Replacements in a minibinder against a bacterial threonine transporter

Target, possibly a single domain of the transporter: MRIYNTNPEIGCRILLLLGIVKEAYSAERLGYYDYFSLHLNDLKDGYEGLHPSNPNHSSEIIIKRKTIKNAITYLISKGLLTVVYSASGFKYKNTDLADHLIELLDNTYSLEYKKCVIEVDNFFRNMKDDDIKKYVTNNIGKWVGQFEDEGD

Starting binder, 75 residues: MRRRRRRRRERRELFRTLFRVLLGLIKGFPNDDDKGKKFFKIFEKAPDDDGDPEDFIPFMDKFFDYVLRRLRRRR

Folding the sequences together gives this model.
Amino acid sequence: MRIYNTNPEIGCRILLLLGIVKEAYSAERLGYYDYFSLHLNDLKDGYEGLHPSNPNHSSEIIIKRKTIKNAITYLISKGLLTVVYSASGFKYKNTDLADHLIELLDNTYSLEYKKCVIEVDNFFRNMKDDDIKKYVTNNIGKWVGQFEDEGD
Amino acid sequence: MRRRRRRRRERRELFRTLFRVLLGLIKGFPNDDDKGKKFFKIFEKAPDDDGDPEDFIPFMDKFFDYVLRRLRRRR
Repeated sequence: MRIYNTNPEIGCRILLLLGIVKEAYSAERLGYYDYFSLHLNDLKDGYEGLHPSNPNHSSEIIIKRKTIKNAITYLISKGLLTVVYSASGFKYKNTDLADHLIELLDNTYSLEYKKCVIEVDNFFRNMKDDDIKKYVTNNIGKWVGQFEDEGD
Repeated sequence: MRRRRRRRRERRELFRTLFRVLLGLIKGFPNDDDKGKKFFKIFEKAPDDDGDPEDFIPFMDKFFDYVLRRLRRRR
């Protein structure tokens, strides 16, 4: 795993994300939302990404799932997320402590991330988890720029 | 486009992203005790440093715990 996937950073983004959607989401849905919120231009033409594009989008999406699951565990251990049990599996939502924490995140990056989350949610809110997975699988090739680093 | 240059560039870009979030936490939280002032001083200088992000990882978790302890007291 790369040295810069820190749980506090990813955790704060997850909290901001859940603060916008105000609903419990699965780890997989959180991963897709976070990825597209950072790379909105992959979803909608004419937008700029918050993070640099990775030429190997499929590898990054897989890595993001693991780092998202690690961050979720970290947030639960800190009392910032709670588990919601459902027929479709585990989902996660913000605690009251998390709501207090995200009020501190009023910098430009956090505000822009929240704007990106709103746009991603506009795109996906009427889709179930499986529908989002199918959409990503069917479209992964068109989001890739170059495969220069693929195969490492 | 050598592997070493790409890896260094990746580190710097992720380092910037990390400190954007942490700067939000620092700015939104008063540094009015000795521990807070130490964390603020460490992270205030880091964004423009050519240093290794790994050197800051242990302090990030400790800083996050500090912020959460302060928030729990306000409840």

The target site combines a hydrophobic helical surface (C12, Y74, L97, L101, L104) with nearby loops and charged residues such as E9 and K78. The binder meets it with helices 1, 2 and 4. All structures and binding outcomes here come from evaluating modelled complexes, not from measurement. Each trial is compared with the incumbent, the best design so far, and replacements always refer to the binder.

Trial 1 combines R11V and D61V, and predicted affinity is lower. R11 only grazes target I3 and Y4, whereas D61 hydrogen-bonds to target Y74 and forms a salt bridge with K78. Valine can do neither, but the variant has no reliable pose and the replacements cannot be separated.

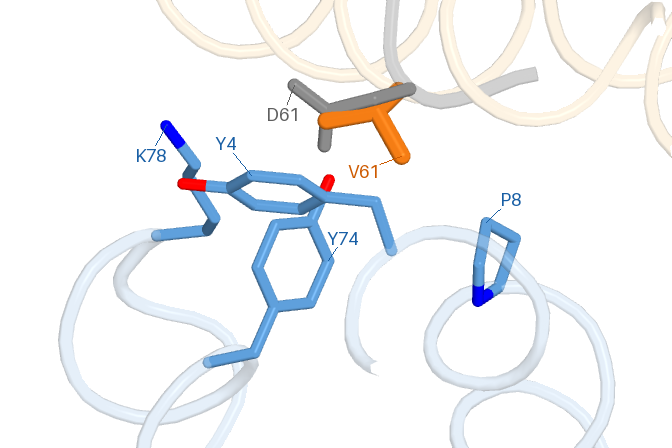
D61V with target Y4, P8, Y74 and K78; close-ups show old side chains gray, new ones orange and target residues blue. Here and below, any dashes link polar atoms that lie close in one sampled model; only those that persist from model to model count as bonds in the text.

Trial 2, V67R with L68E, is disfavored by the calculation. Both sit on helix 4, where V67 brushes target L101 and L68 rests against K78, L80 and L101. Charges probably suit this greasy patch poorly, though no dependable pose emerges.

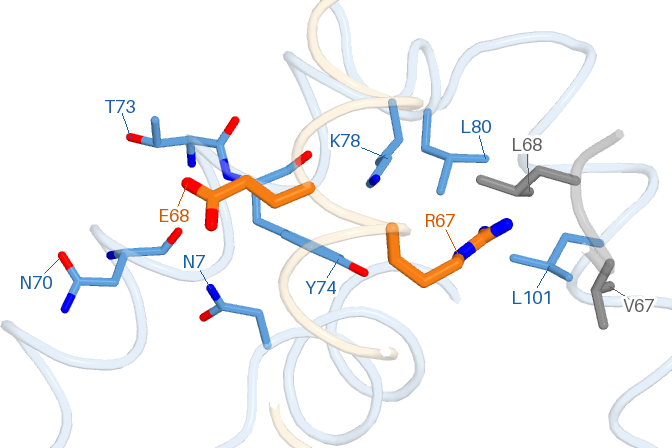
L68E and V67R overlaid on the earlier pose, near target Y74, K78, L80 and L101.

In trial 3, G24Q makes the design less likely to bind, by the model. This helix 2 glycine lies just against target L104 and N107. Glutamine may be too large, but its placement is uncertain.

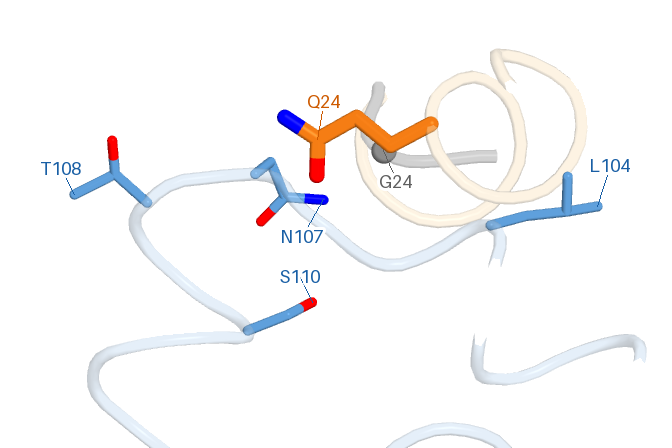
G24Q overlaid on the earlier pose, near target L104 and N107.

Trial 4 is L71V, and predicted binding is reduced. The helix 4 leucine nestles against target L101 and L104. The variant cannot be docked with confidence; valine, shorter and less suited to helices, plausibly falls short of them.

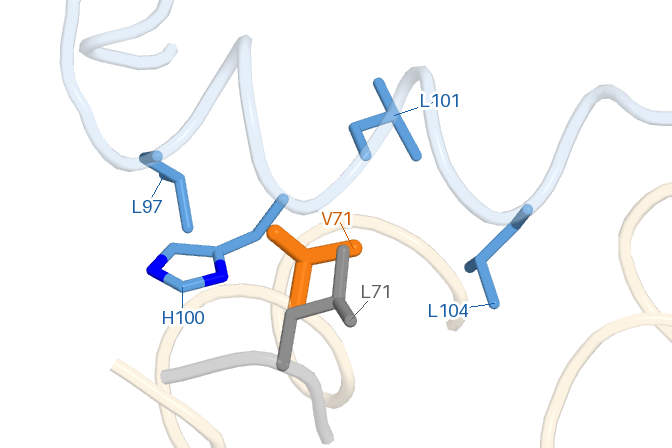
L71V overlaid on the earlier pose, near target L97, H100, L101 and L104.

With L14E and R75A in trial 5, predicted binding is essentially unchanged. Position 14 on helix 1 trades packing against target Y4 for a glancing contact with E9, and position 75 at the terminus nearly leaves H100. Binder D61 also loses its bridge to K78, so none of these contacts seems essential here. The incumbent stays.

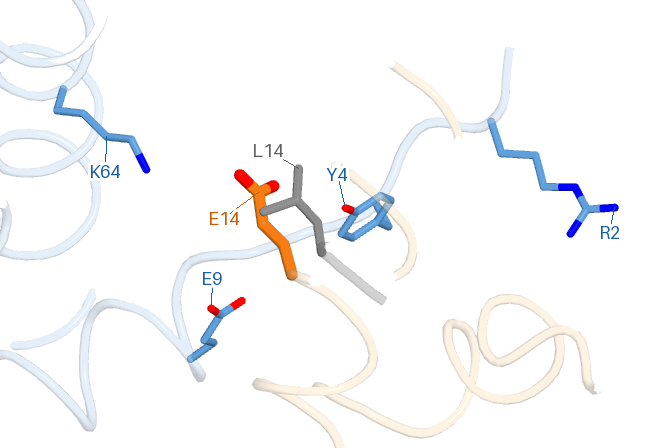
L14E with target R2, Y4, E9 and K64.

Trial 6, L25H plus L71R, is computed to be unfavorable. L25 on helix 2 covers target L101 and L105, beside the patch under binder L71. Polar side chains are presumably costly to bury against leucines, although no trustworthy pose shows which matters more.

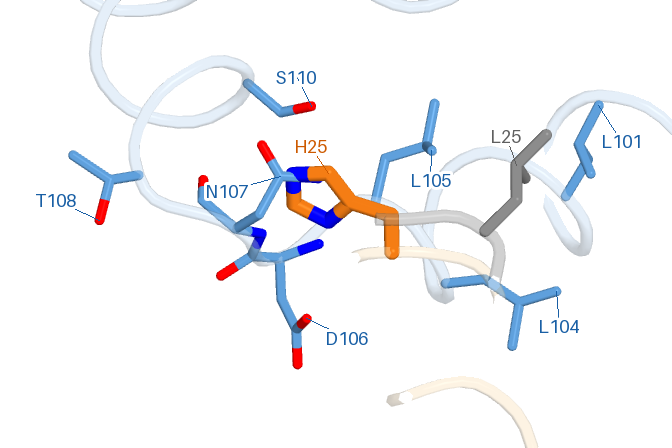
L25H overlaid on the earlier pose, near target L101, L104 and L105.

Trial 7, L18A plus R75M, is favored by the calculation. The pose shifts, and position 18 moves from target E9 to I3. M75 lies along target D96, L97 and H100, where arginine reached only H100; a flexible, uncharged chain may fit better there. Binder R20 also gains a backbone hydrogen bond with target N107. Neither replacement can take sole credit, and both carry forward.

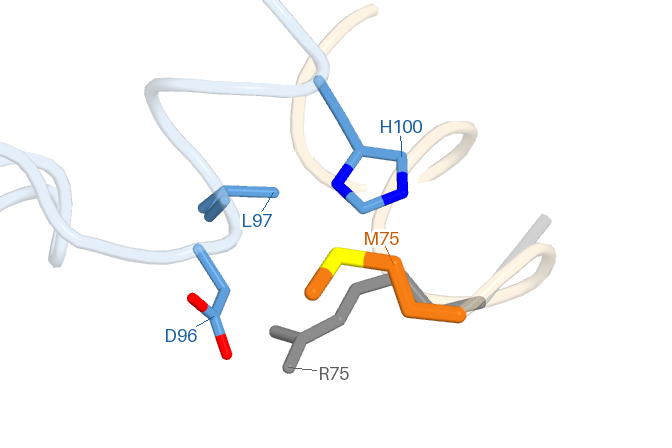
R75M with target D96, L97 and H100.

Trial 8 introduces G28K, and predicted affinity is higher. The helix 2 glycine has no consistent partner, while lysine leans on target L104 and forms a salt bridge with D106. Its hydrocarbon stem and charged tip seem well matched to a leucine beside an acid. K28 joins the incumbent.

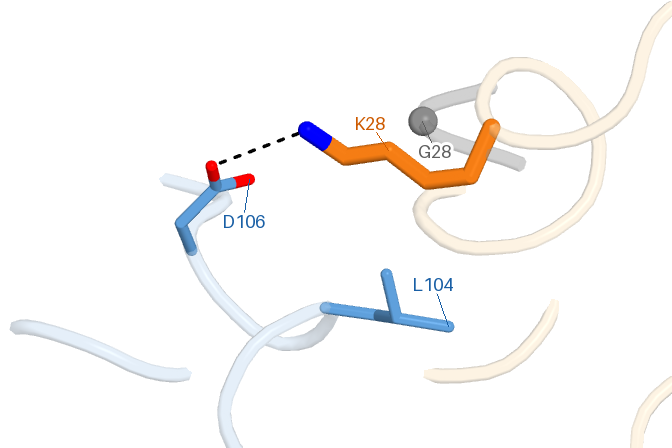
G28K with target L104 and D106.

In trial 9, F19K is disfavored by the calculation. The loop phenylalanine rests on target I3, but lysine finds no lasting partner. Binder A18 also loses I3 and Y4, suggesting that the ring helps hold the target's N-terminal segment.

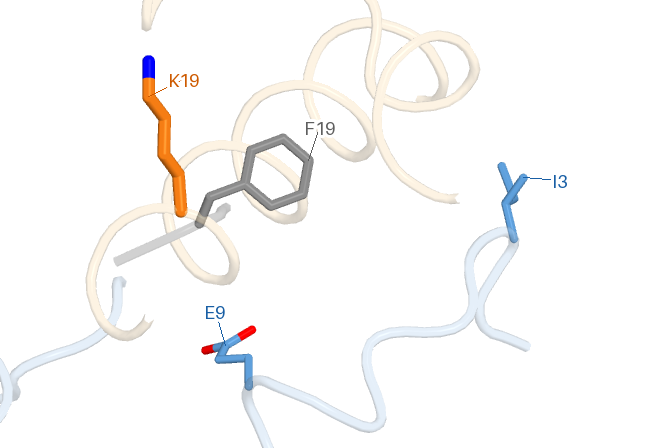
F19K with target I3 and E9.

For L71F in trial 10, predicted affinity is much lower. The leucine now sits against target L97, H100 and L101, and phenylalanine yields no credible pose. Given the valine result, shape apparently matters here as well as hydrophobicity.

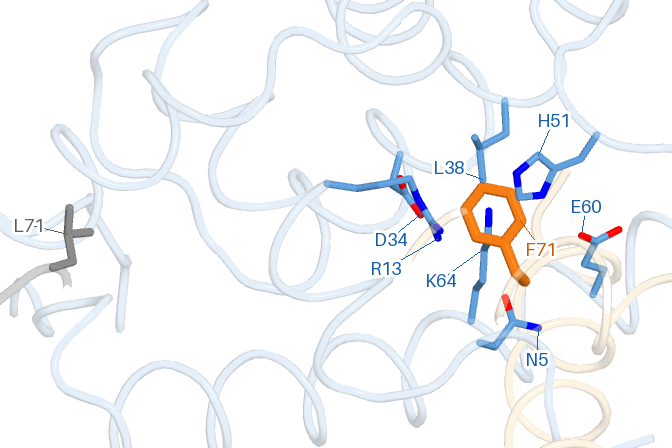
L71F overlaid on the earlier pose, with target residues including R13, D34, L38 and H51.

Trial 11 pairs R20P with G24A, and predicted binding is improved. Proline keeps the loop's backbone hydrogen bond with target N107 and its packing against Y109, while giving up a backbone bond with E9. A24 settles against N107, which glycine hardly reached. Proline may stiffen the loop, and alanine may steady the helix while fitting where glutamine seemingly cannot. Both are kept, their shares unknown.

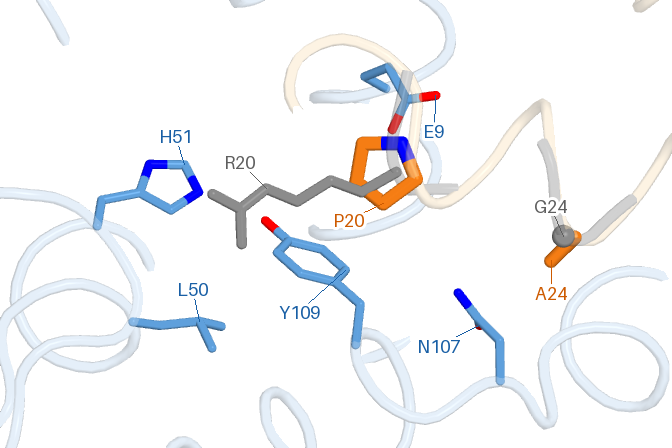
R20P and G24A with target E9, N107 and Y109.

Trial 12 tests R5E, and predicted binding is about the same. Neither side chain engages the target consistently from this spot on helix 1, which probably explains why charge reversal matters little. R5 remains.

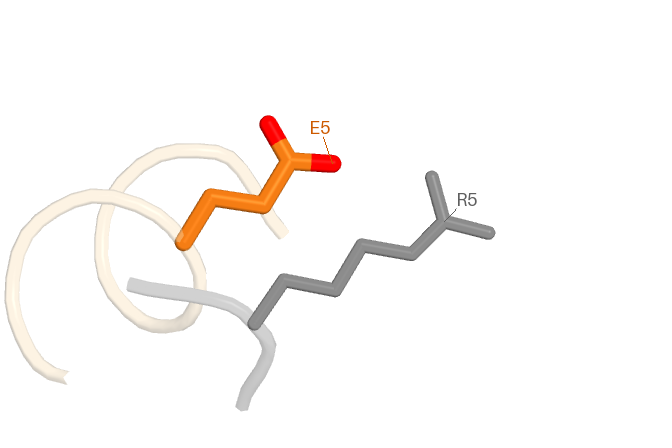
R5E, with no target residue close enough to draw.

With P20H in trial 13, the design is less likely to bind, by the model. Histidine still touches target Y109, but the backbone hydrogen bond switches from N107 to E9. Losing proline's constraint may let the loop rearrange.

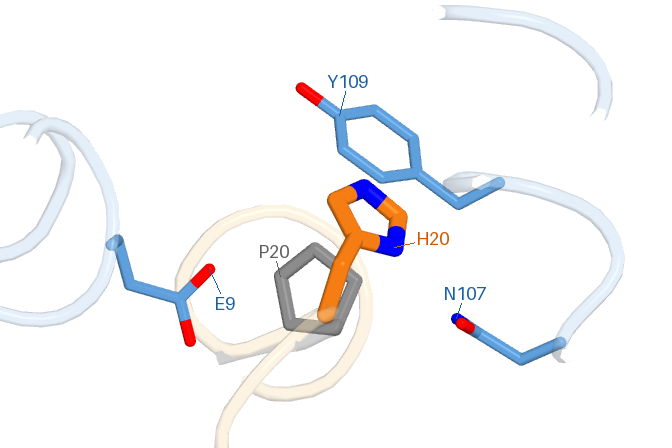
P20H with target E9, N107 and Y109.

Trial 14, F15L with L68V, is computed to be favorable. Position 15 loses its faint contact with target I3, and V68 only skims K78, L80 and L97, where leucine packed against the first two. These losses do not explain the gain. The smaller side chains may let the binder settle, since its P20 and L22 now reach target E9 and its V21 reaches L16. Both replacements are retained, although binder D61 loses its bridge to K78.

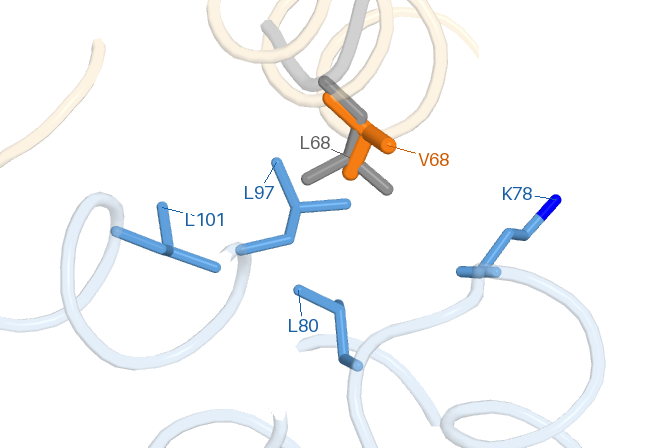
L68V with target K78, L80, L97 and L101.

Trial 15 tries F19K on this newer incumbent, and predicted binding is greatly reduced. F19 now covers target I3 and T6, and lysine holds neither. The pose shifts, and binder T17 and A18 lose target Y4, again suggesting that the ring anchors this region.

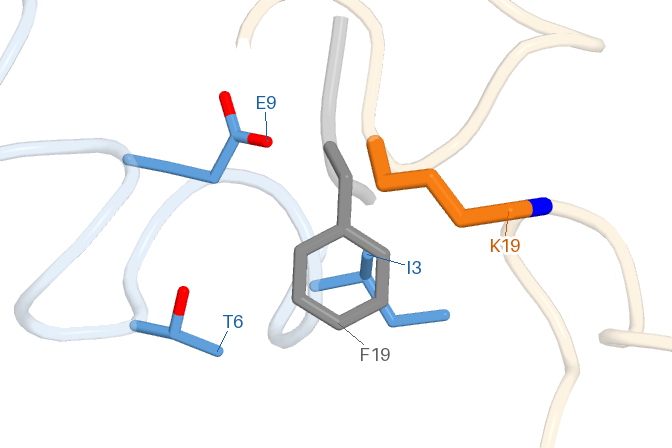
F19K with target I3, T6 and E9.

Trial 16 combines L14E and V21L, and predicted affinity is lower. E14 leaves target Y4. At the start of helix 2, L21 keeps target C12, L105, Y109 and the backbone bond with E9, but exchanges packing on E9 and L16 for R13 and S110. Leucine may overfill valine's niche, though L14E, tolerated in an earlier pair, could also contribute in this pose.

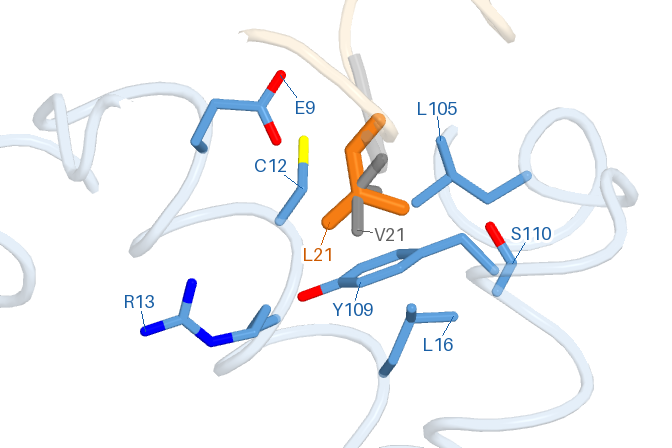
V21L with target E9, C12, R13, L16, L105, Y109 and S110.

Trial 17, P20M with E54Y, is strongly disfavored by the calculation. M20 retains target N107 and Y109 but loses E9. On helix 4, Y54 touches target I3 in place of the glutamate's salt bridge with R2, and binder A18 and F19 lose I3. A looser loop and the missing charge pair are both plausible causes.

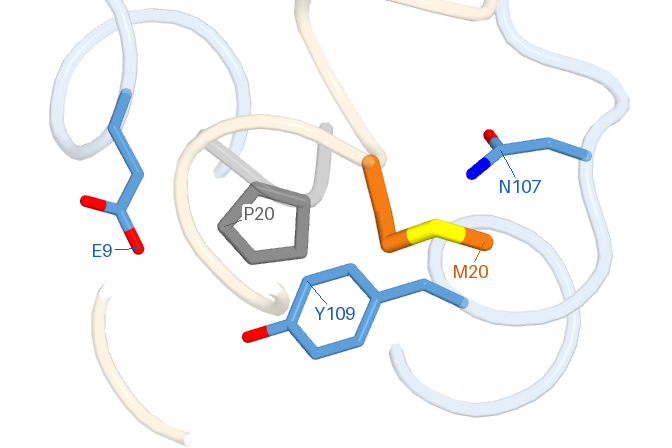
P20M with target E9, N107 and Y109.

The best design overall comes from trial 14 and carries F15L, L18A, R20P, G24A, G28K, L68V and R75M. Its modelled interface is confident, and its predicted binding is far better than the starting design's.

Final binder: MRRRRRRRRERRELLRTAFPVLLALIKKFPNDDDKGKKFFKIFEKAPDDDGDPEDFIPFMDKFFDYVVRRLRRRM

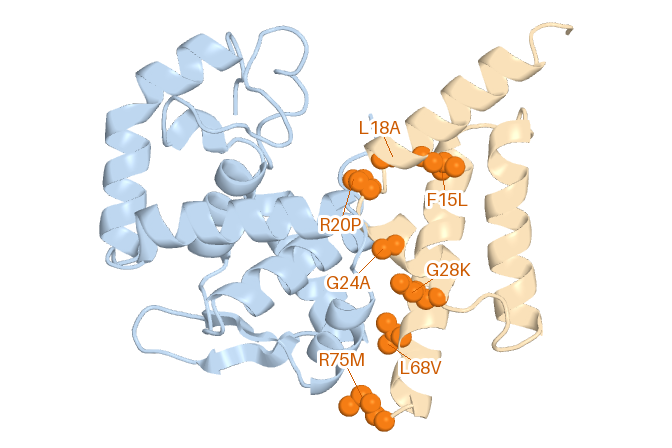
The final complex, with the target pale blue, the binder pale orange and side chains that differ from the start as orange spheres.

For this target, the predictions favor a closely fitted hydrophobic center. Binder L71 and L25 cover the patch around target L101 and L104, and V21 sits among C12, L16, L105 and Y109. Binder F64, never varied, spans target P8, C12, Y74, L80 and L101. Leucine is preferred at 71 over both valine and phenylalanine. Binder F19 supplies a hydrophobic ring for target I3 and T6. Proline at 20, alanine at 18 and 24, valine at 68 and methionine at 75 belong to favored pairs, so their individual roles are less certain.

Charge appears most useful at the rim, with the clearest support for binder K28 beside target D106. Binder E54 and D65 also pair with target R2 and K78, while binder D61 hydrogen-bonds to Y74. The predictions argue against lysine at 19, glutamine at 24 and removing proline from 20, and, on evidence from paired replacements, against polar or charged side chains on the target's leucine patch.